Nanobody variants against a Brevibacillus WYL domain-containing protein

Target, a WYL domain-containing protein from Brevibacillus (possibly one domain of it): MKRQLQRAIQQHQYIRIIYLGSDGRTTQRTLRPIEISDDRLKAYCLTRKAPRVFVIDNILAVQSVANRHAV

Starting nanobody: EVQLVESGGGLVQPGGSLTLSCAASGFISNLLFMAWYRQAPGKKRELVAGVKSDGGTKYMDSVKGRFTISRDNAKNSVYLQMNSLRAEDTAVYYCAAERGTPSGSYEFYWGQGTLVTVSS

Predicted complex (target, then binder):
Amino acid sequence: MKRQLQRAIQQHQYIRIIYLGSDGRTTQRTLRPIEISDDRLKAYCLTRKAPRVFVIDNILAVQSVANRHAV
Amino acid sequence: EVQLVESGGGLVQPGGSLTLSCAASGFISNLLFMAWYRQAPGKKRELVAGVKSDGGTKYMDSVKGRFTISRDNAKNSVYLQMNSLRAEDTAVYYCAAERGTPSGSYEFYWGQGTLVTVSS
């Protein structure tokens, strides 16, 4: 997980994740990953238009998204 | 196209055990996430257990210590061992898989579901 996230940060790629919420439901998020610190990912959430912090252990899947295809 | 086929559901007494199986077939390259969800009548479908894209596992709190998920990549199958079953575990259990694409689109697939009934 961390290696793939680090690669996305270095390559300035958007990612799409499946994230487990505290209510036990899963959601998909599109993010611009910024940095990894400890067990957390700081990212810009494109849906909320704000920086957010995600617990990496609750990231269930990650996939890179090409920047140009965000249009 | 990915096809998911569940098996192993049924009627079981409280405290009993069941093993659910799910086999994936079709275009199965790049299955990033495989999991079991459940839906009880009148409730929303919720994650029970999943095998993450990095191979790690995740469980909902109410099943930790009772359920074990495993994935056999050679058989493209995922299994859910359910022990110490309770009446509240009664639900339709769905196998799910997510296939990643090069463009970053997600293709999410569900099985037909298998009913688990926990009753005296």

The site lies mainly on target strands, where hydrophobic I18, L20, L60 and A61 sit among polar R16, T26, Q28 and Q63, with D57 and N58 in an adjoining helical turn. Numbering is sequential along each chain, not by an antibody scheme. Mutations are always in the nanobody, and the residues they touch belong to the target. All structures and binding effects here are computed predictions, not bench measurements. The starting nanobody is the first baseline.

Trial 1 changes G to A at position 100 in CDR3, where glycine grazes target Q63. The mutation is predicted to be neutral and is not kept. The added methyl rests against Q63, but nanobody L32 and T101 lose their contacts with that residue, so gain and loss may cancel.

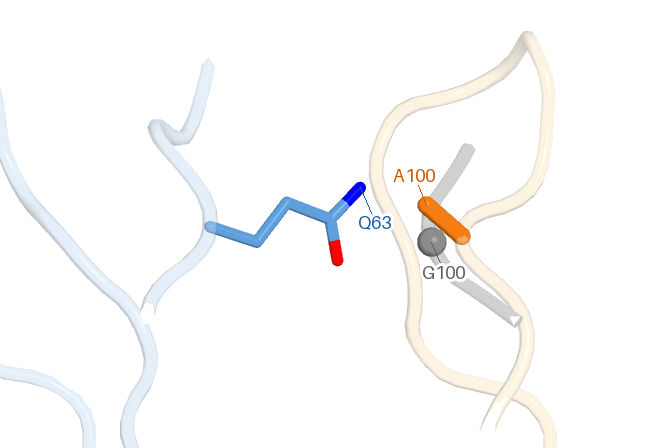
G to A at position 100 beside target Q63, with the old side chain gray, the new one orange and target residues blue. In every panel, a dashed line is a polar contact in that particular model; some don't hold up in repeat predictions, and the text doesn't count them.

Trial 2 combines K to Y at position 52 in CDR2 with S to L at position 105 in CDR3. K52 makes a salt bridge and hydrogen bond to target D57 and lies against L60; the S105 backbone bonds to Q63. Predicted affinity falls sharply. No reliable pose emerges, so losing the lysine's polar contacts is only one possible cause.

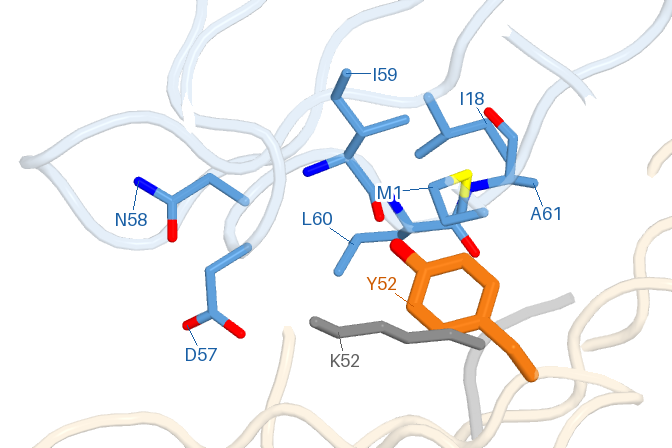
K to Y at position 52, overlaid on the baseline pose near target D57, I59 and L60.

Trial 3 makes two CDR2 mutations, D to R at position 54 and K to D at position 58. D54 touches target M1, while K58 lies across L20 and L60, pairs with D57 and hydrogen-bonds to N58. The variant is predicted to bind worse. Its placement is uncertain, though an aspartate facing target D57 could turn attraction into repulsion.

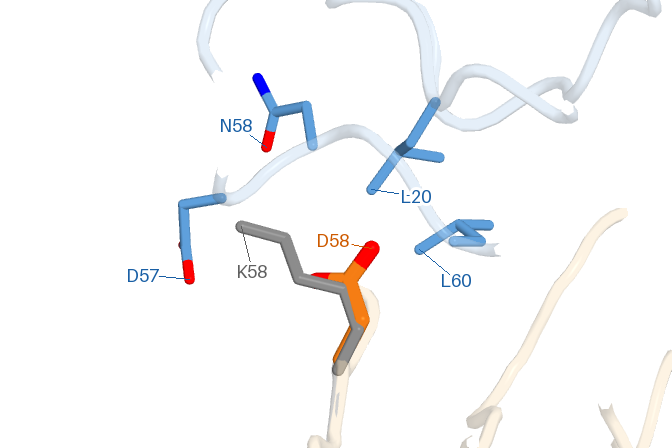
K to D at position 58, overlaid on the baseline pose near target L20, D57, N58 and L60.

Trial 4 pairs K to H at position 52 with T to D at position 101 in CDR3. K52 engages target D57 and L60, and the T101 backbone bonds to Q63. The pair is predicted to destabilize the complex severely. Without a trustworthy pose the cause stays open; histidine, shorter and mostly uncharged, may be a poor substitute for lysine.

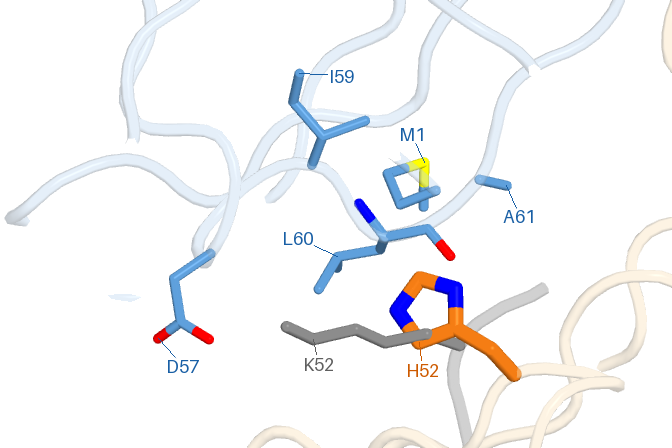
K to H at position 52, overlaid on the baseline pose near target D57 and L60.

Trial 5 changes D to K at position 54 and Y to F at position 106 in CDR3. D54 touches target M1; Y106 bonds to the R16 backbone and contacts R16, Q28 and Q63. Predicted affinity holds level, and the baseline stays. F106 lacks that bond but adds contacts with I17, I18, A61 and V62, while K54 has no steady partner. Losses elsewhere, including the nanobody K52 salt bridge, may offset the gains.

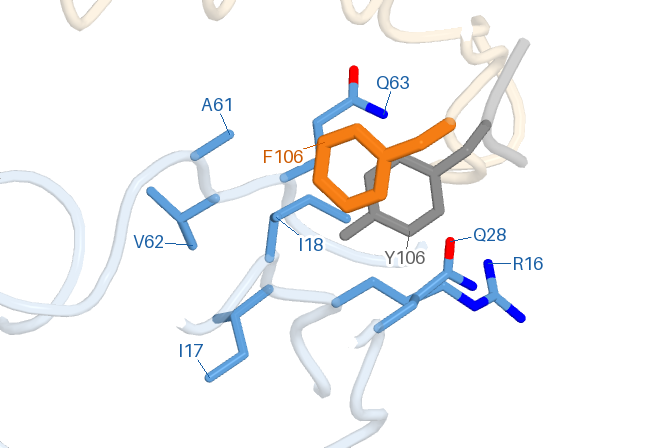
Y to F at position 106 among target R16, I18, Q28 and Q63.

Trial 6 joins F to Y at position 33 in CDR1 with S to I at position 53 in CDR2. F33 covers target I18 and L60; S53 touches A61 and shares a backbone hydrogen bond with L60. The modelled interface deteriorates greatly. No dependable pose results, but a hydroxyl on a hydrophobic patch or crowding at 53 could be responsible.

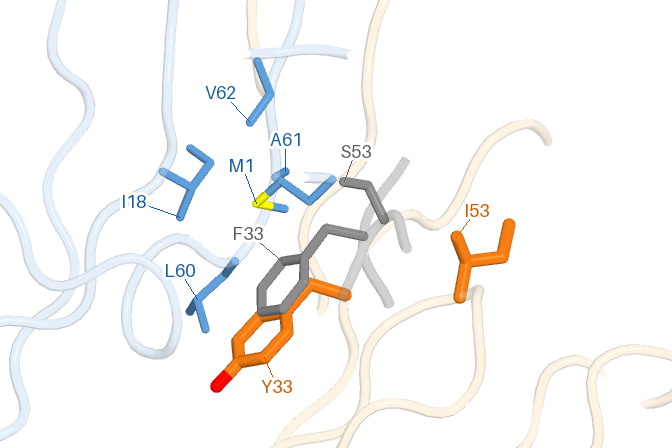
F to Y at position 33 and S to I at position 53, near target I18, L60 and A61.

Trial 7 changes only S to F at position 53, the serine beside target L60 and A61. This is predicted to be deleterious. The binding geometry is unresolved, but a large ring probably fits poorly where the two backbones approach closely.

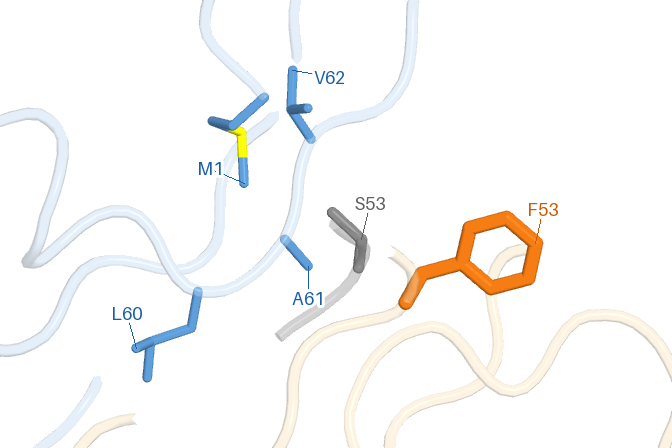
S to F at position 53 near target L60, A61 and V62.

Trial 8 introduces F to L at position 33 and Y to L at position 106. The first ring contacts target I18 and L60, the second R16, Q28 and Q63. Predicted affinity rises, and this becomes the baseline. L33 keeps L60, while L106 gives up tyrosine's hydrogen bond and adds I17 and I18. Leucine may fit these hydrophobic surfaces more easily, although neither mutation can be credited alone.

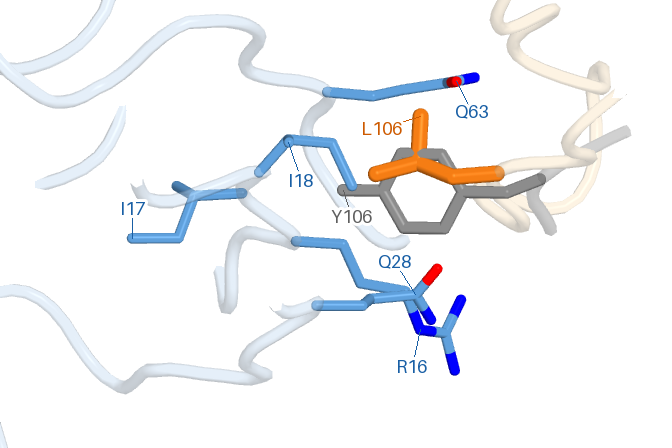
Y to L at position 106 among target R16, I17, I18, Q28 and Q63.

Trial 9 changes S to A at position 53, next to target L60 and A61, and E to H at position 98 in CDR3, against I18. The pair is predicted to stabilize the complex and is carried forward. A53 has no lasting contact, and H98 stays on I18. Nanobody N30 gains a hydrogen bond to Q63, and K52 one to the I59 backbone. Removing a charge beside I18 plausibly helps, but the two effects are not separated.

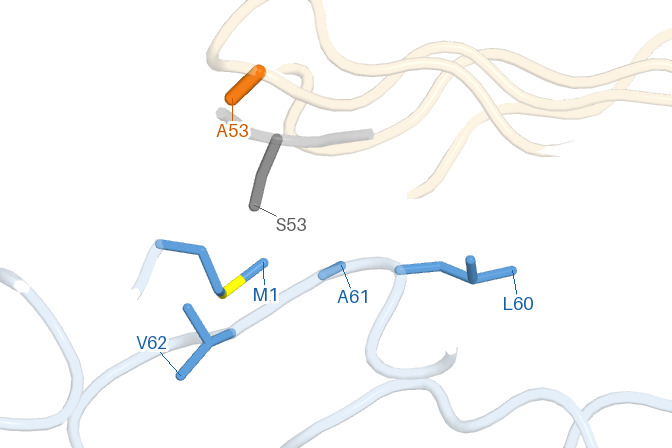
S to A at position 53 near target L60 and A61.

Trial 10 alters CDR3 with P to V at position 102 and G to N at position 104. P102 brushes target A66, and the G104 backbone bonds to R16. The modelled interface deteriorates. N104 keeps that bond and reaches V65 and A66, but V102 makes no steady contact and nanobody N30 releases Q63. Proline and glycine may support a loop shape worth more than the added contacts.

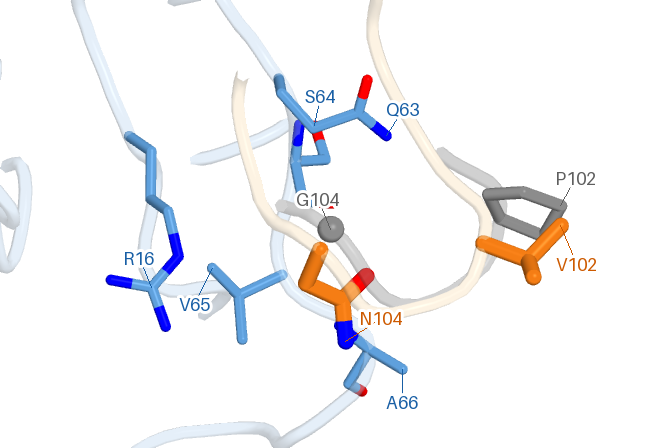
P to V at position 102 and G to N at position 104, near target R16, V65 and A66.

Trial 11 changes G to S at position 56 in CDR2 and S to A at position 103 in CDR3. G56 has no regular partner, and S103 only skims target R16, V65 and A66. Predicted binding is essentially unchanged, so neither is kept. S56 remains free and A103 grazes A66, suggesting peripheral roles.

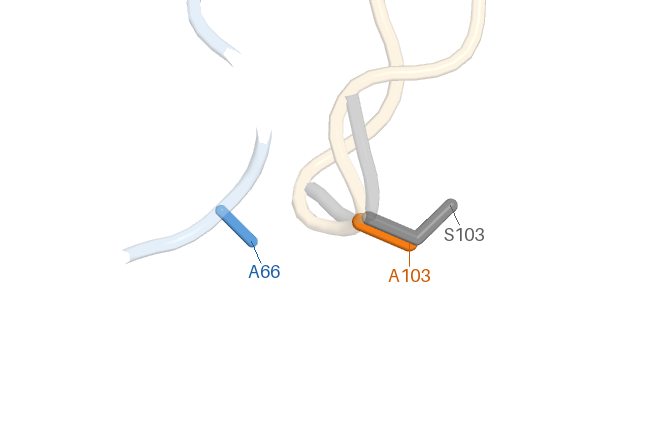
S to A at position 103 beside target A66.

Trial 12 combines K to F at position 52 with T to H at position 101. In this baseline K52 bonds to the backbones of target D57 and I59 and rests on L60; T101 bonds through its backbone to Q63. The variant is predicted to bind far worse. H101 preserves its bond, whereas F52 keeps only L60, and nanobody N30 loses Q63. A phenyl ring's inability to replace lysine's hydrogen bonds is a likely contributor.

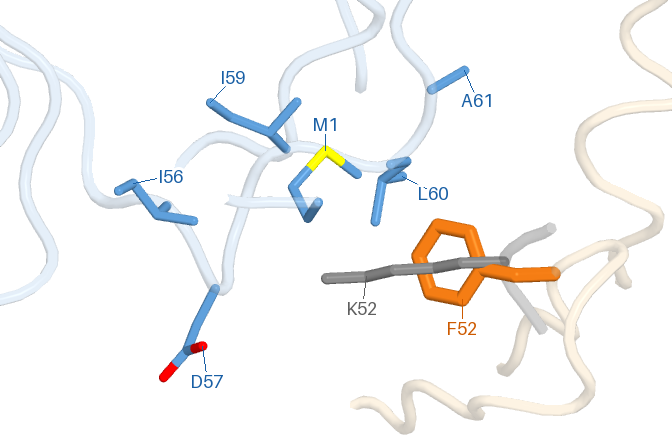
K to F at position 52 near target D57, I59 and L60.

Trial 13 makes L to A at position 33 and D to Y at position 54. L33 sits against target L60, and D54 lightly touches M1. Predicted affinity falls. A33 scarcely reaches L60 and A61, and Y54 still only brushes M1. Reduced hydrophobic cover over L60 may explain this, though the tyrosine could contribute.

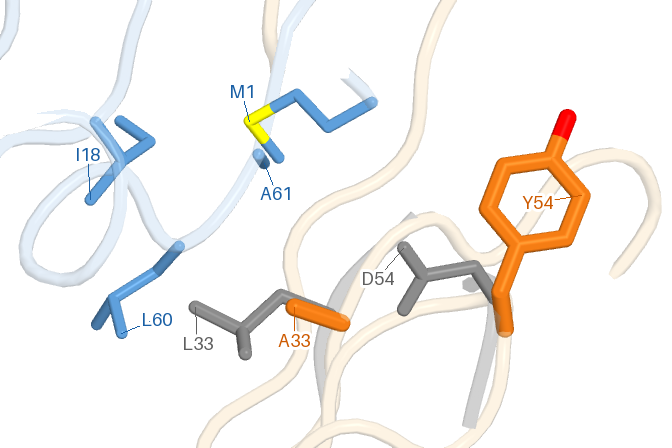
L to A at position 33 and D to Y at position 54, near target M1, L60 and A61.

Trial 14 changes H to V at position 98, where histidine lies against target I18. The modelled interface improves greatly, giving a new baseline. V98 retains I18, nanobody F108 joins it there, and framework L47 reaches L60. L106 trades its Q63 contact for a backbone hydrogen bond to Q28. A compact nonpolar side chain probably suits the isoleucine and lets neighbouring residues settle closer.

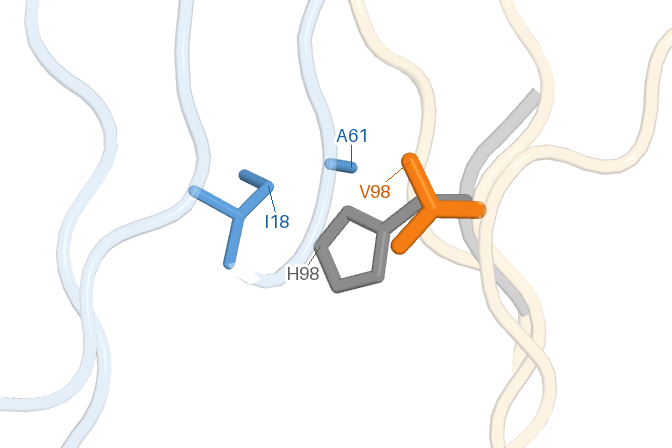
H to V at position 98 near target I18 and A61.

Trial 15 pairs G to H at position 100 with L to M at position 106. G100 grazes target Q63; L106 contacts R16, I17, I18 and Q28. Together they are predicted to destabilize the complex. Both new side chains reach Q63, and M106 adds A61, but nanobody N30 and T101 lose their Q63 bonds and V98 leaves I18. The additions seem to displace more useful contacts.

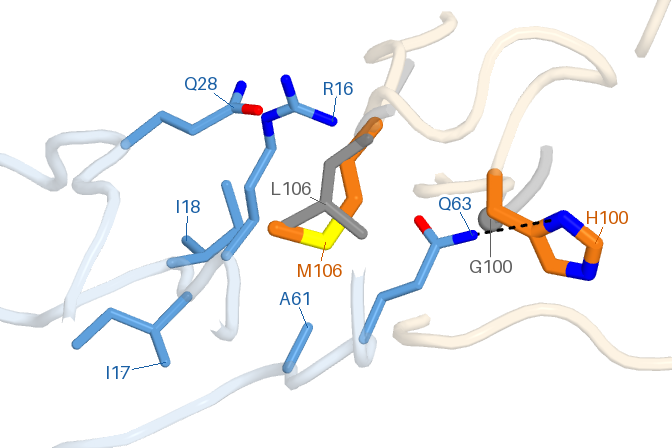
G to H at position 100 and L to M at position 106, near target I18, Q28 and Q63.

Trial 16 changes N to D at position 30 in CDR1, where asparagine hydrogen-bonds to target Q63. The mutation is predicted to be neutral, leaving the baseline in place. D30 has no persistent contact, so that bond appears dispensable on its own.

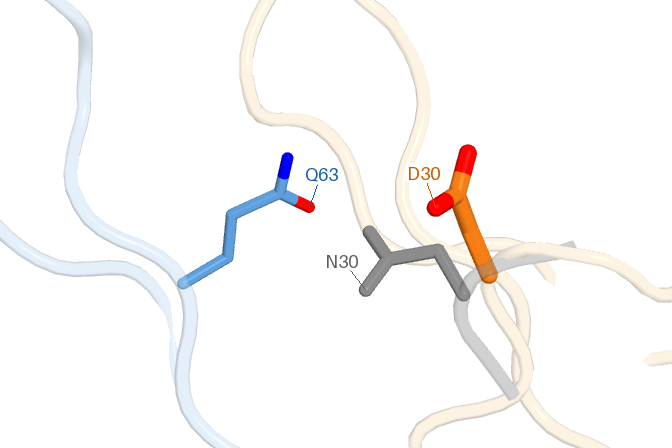
N to D at position 30 beside target Q63.

Trial 17 makes K to H at position 52 alone. The lysine pairs with target D57, bonds to the D57 and I59 backbones and touches L60. The variant is predicted to bind worse. H52 contacts only A61, which suggests that lysine's reach and charged tip matter here.

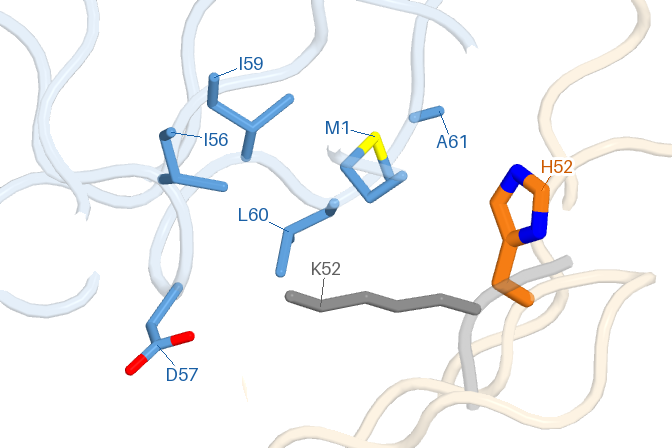
K to H at position 52 near target D57, I59, L60 and A61.

Trial 18 changes S to N at position 105, where serine now just skims target R16 and Q63. Predicted affinity stays about the same, and the mutation is not kept. N105 hydrogen-bonds to R16, perhaps gaining little over the bonds both would make with water.

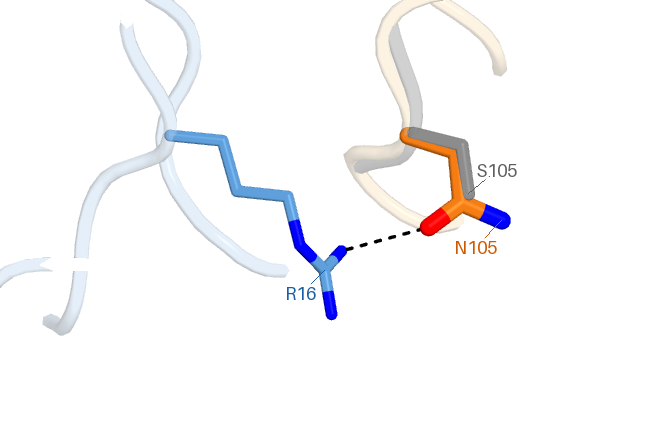
S to N at position 105 beside target R16.

The best design is the trial 14 variant, predicted to bind far better than the start. Its net mutations are F to L at position 33, S to A at position 53, E to V at position 98 and Y to L at position 106.

Final nanobody: EVQLVESGGGLVQPGGSLTLSCAASGFISNLLLMAWYRQAPGKKRELVAGVKADGGTKYMDSVKGRFTISRDNAKNSVYLQMNSLRAEDTAVYYCAAVRGTPSGSLEFYWGQGTLVTVSS

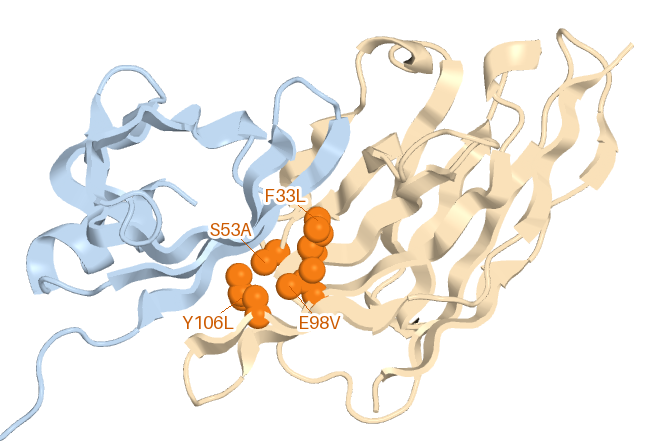
The whole final complex, with the target pale blue, the nanobody pale orange and side chains that differ from the start as orange spheres.

The predictions favor moderately sized aliphatic side chains over target I18 and L60: most clearly valine at nanobody position 98, along with leucines at 33 and 106, which are supported as a pair. They favor retaining lysines at 52 and 58, whose chains lie on L60 while their tips reach D57 and its neighbours, and keeping position 53 small. CDR3 backbone bonds to target R16, Q28 and Q63 complete the modelled interface, with framework Y37 on T26 and L47 on L20 and L60.

They disfavor rings at 52 and bulk at 53. On evidence from paired mutations only, they also discourage an acid at 58, alanine at 33, replacing P102 and G104, and crowding target Q63 from positions 100 and 106. Extra contacts alone do not reliably raise predicted affinity.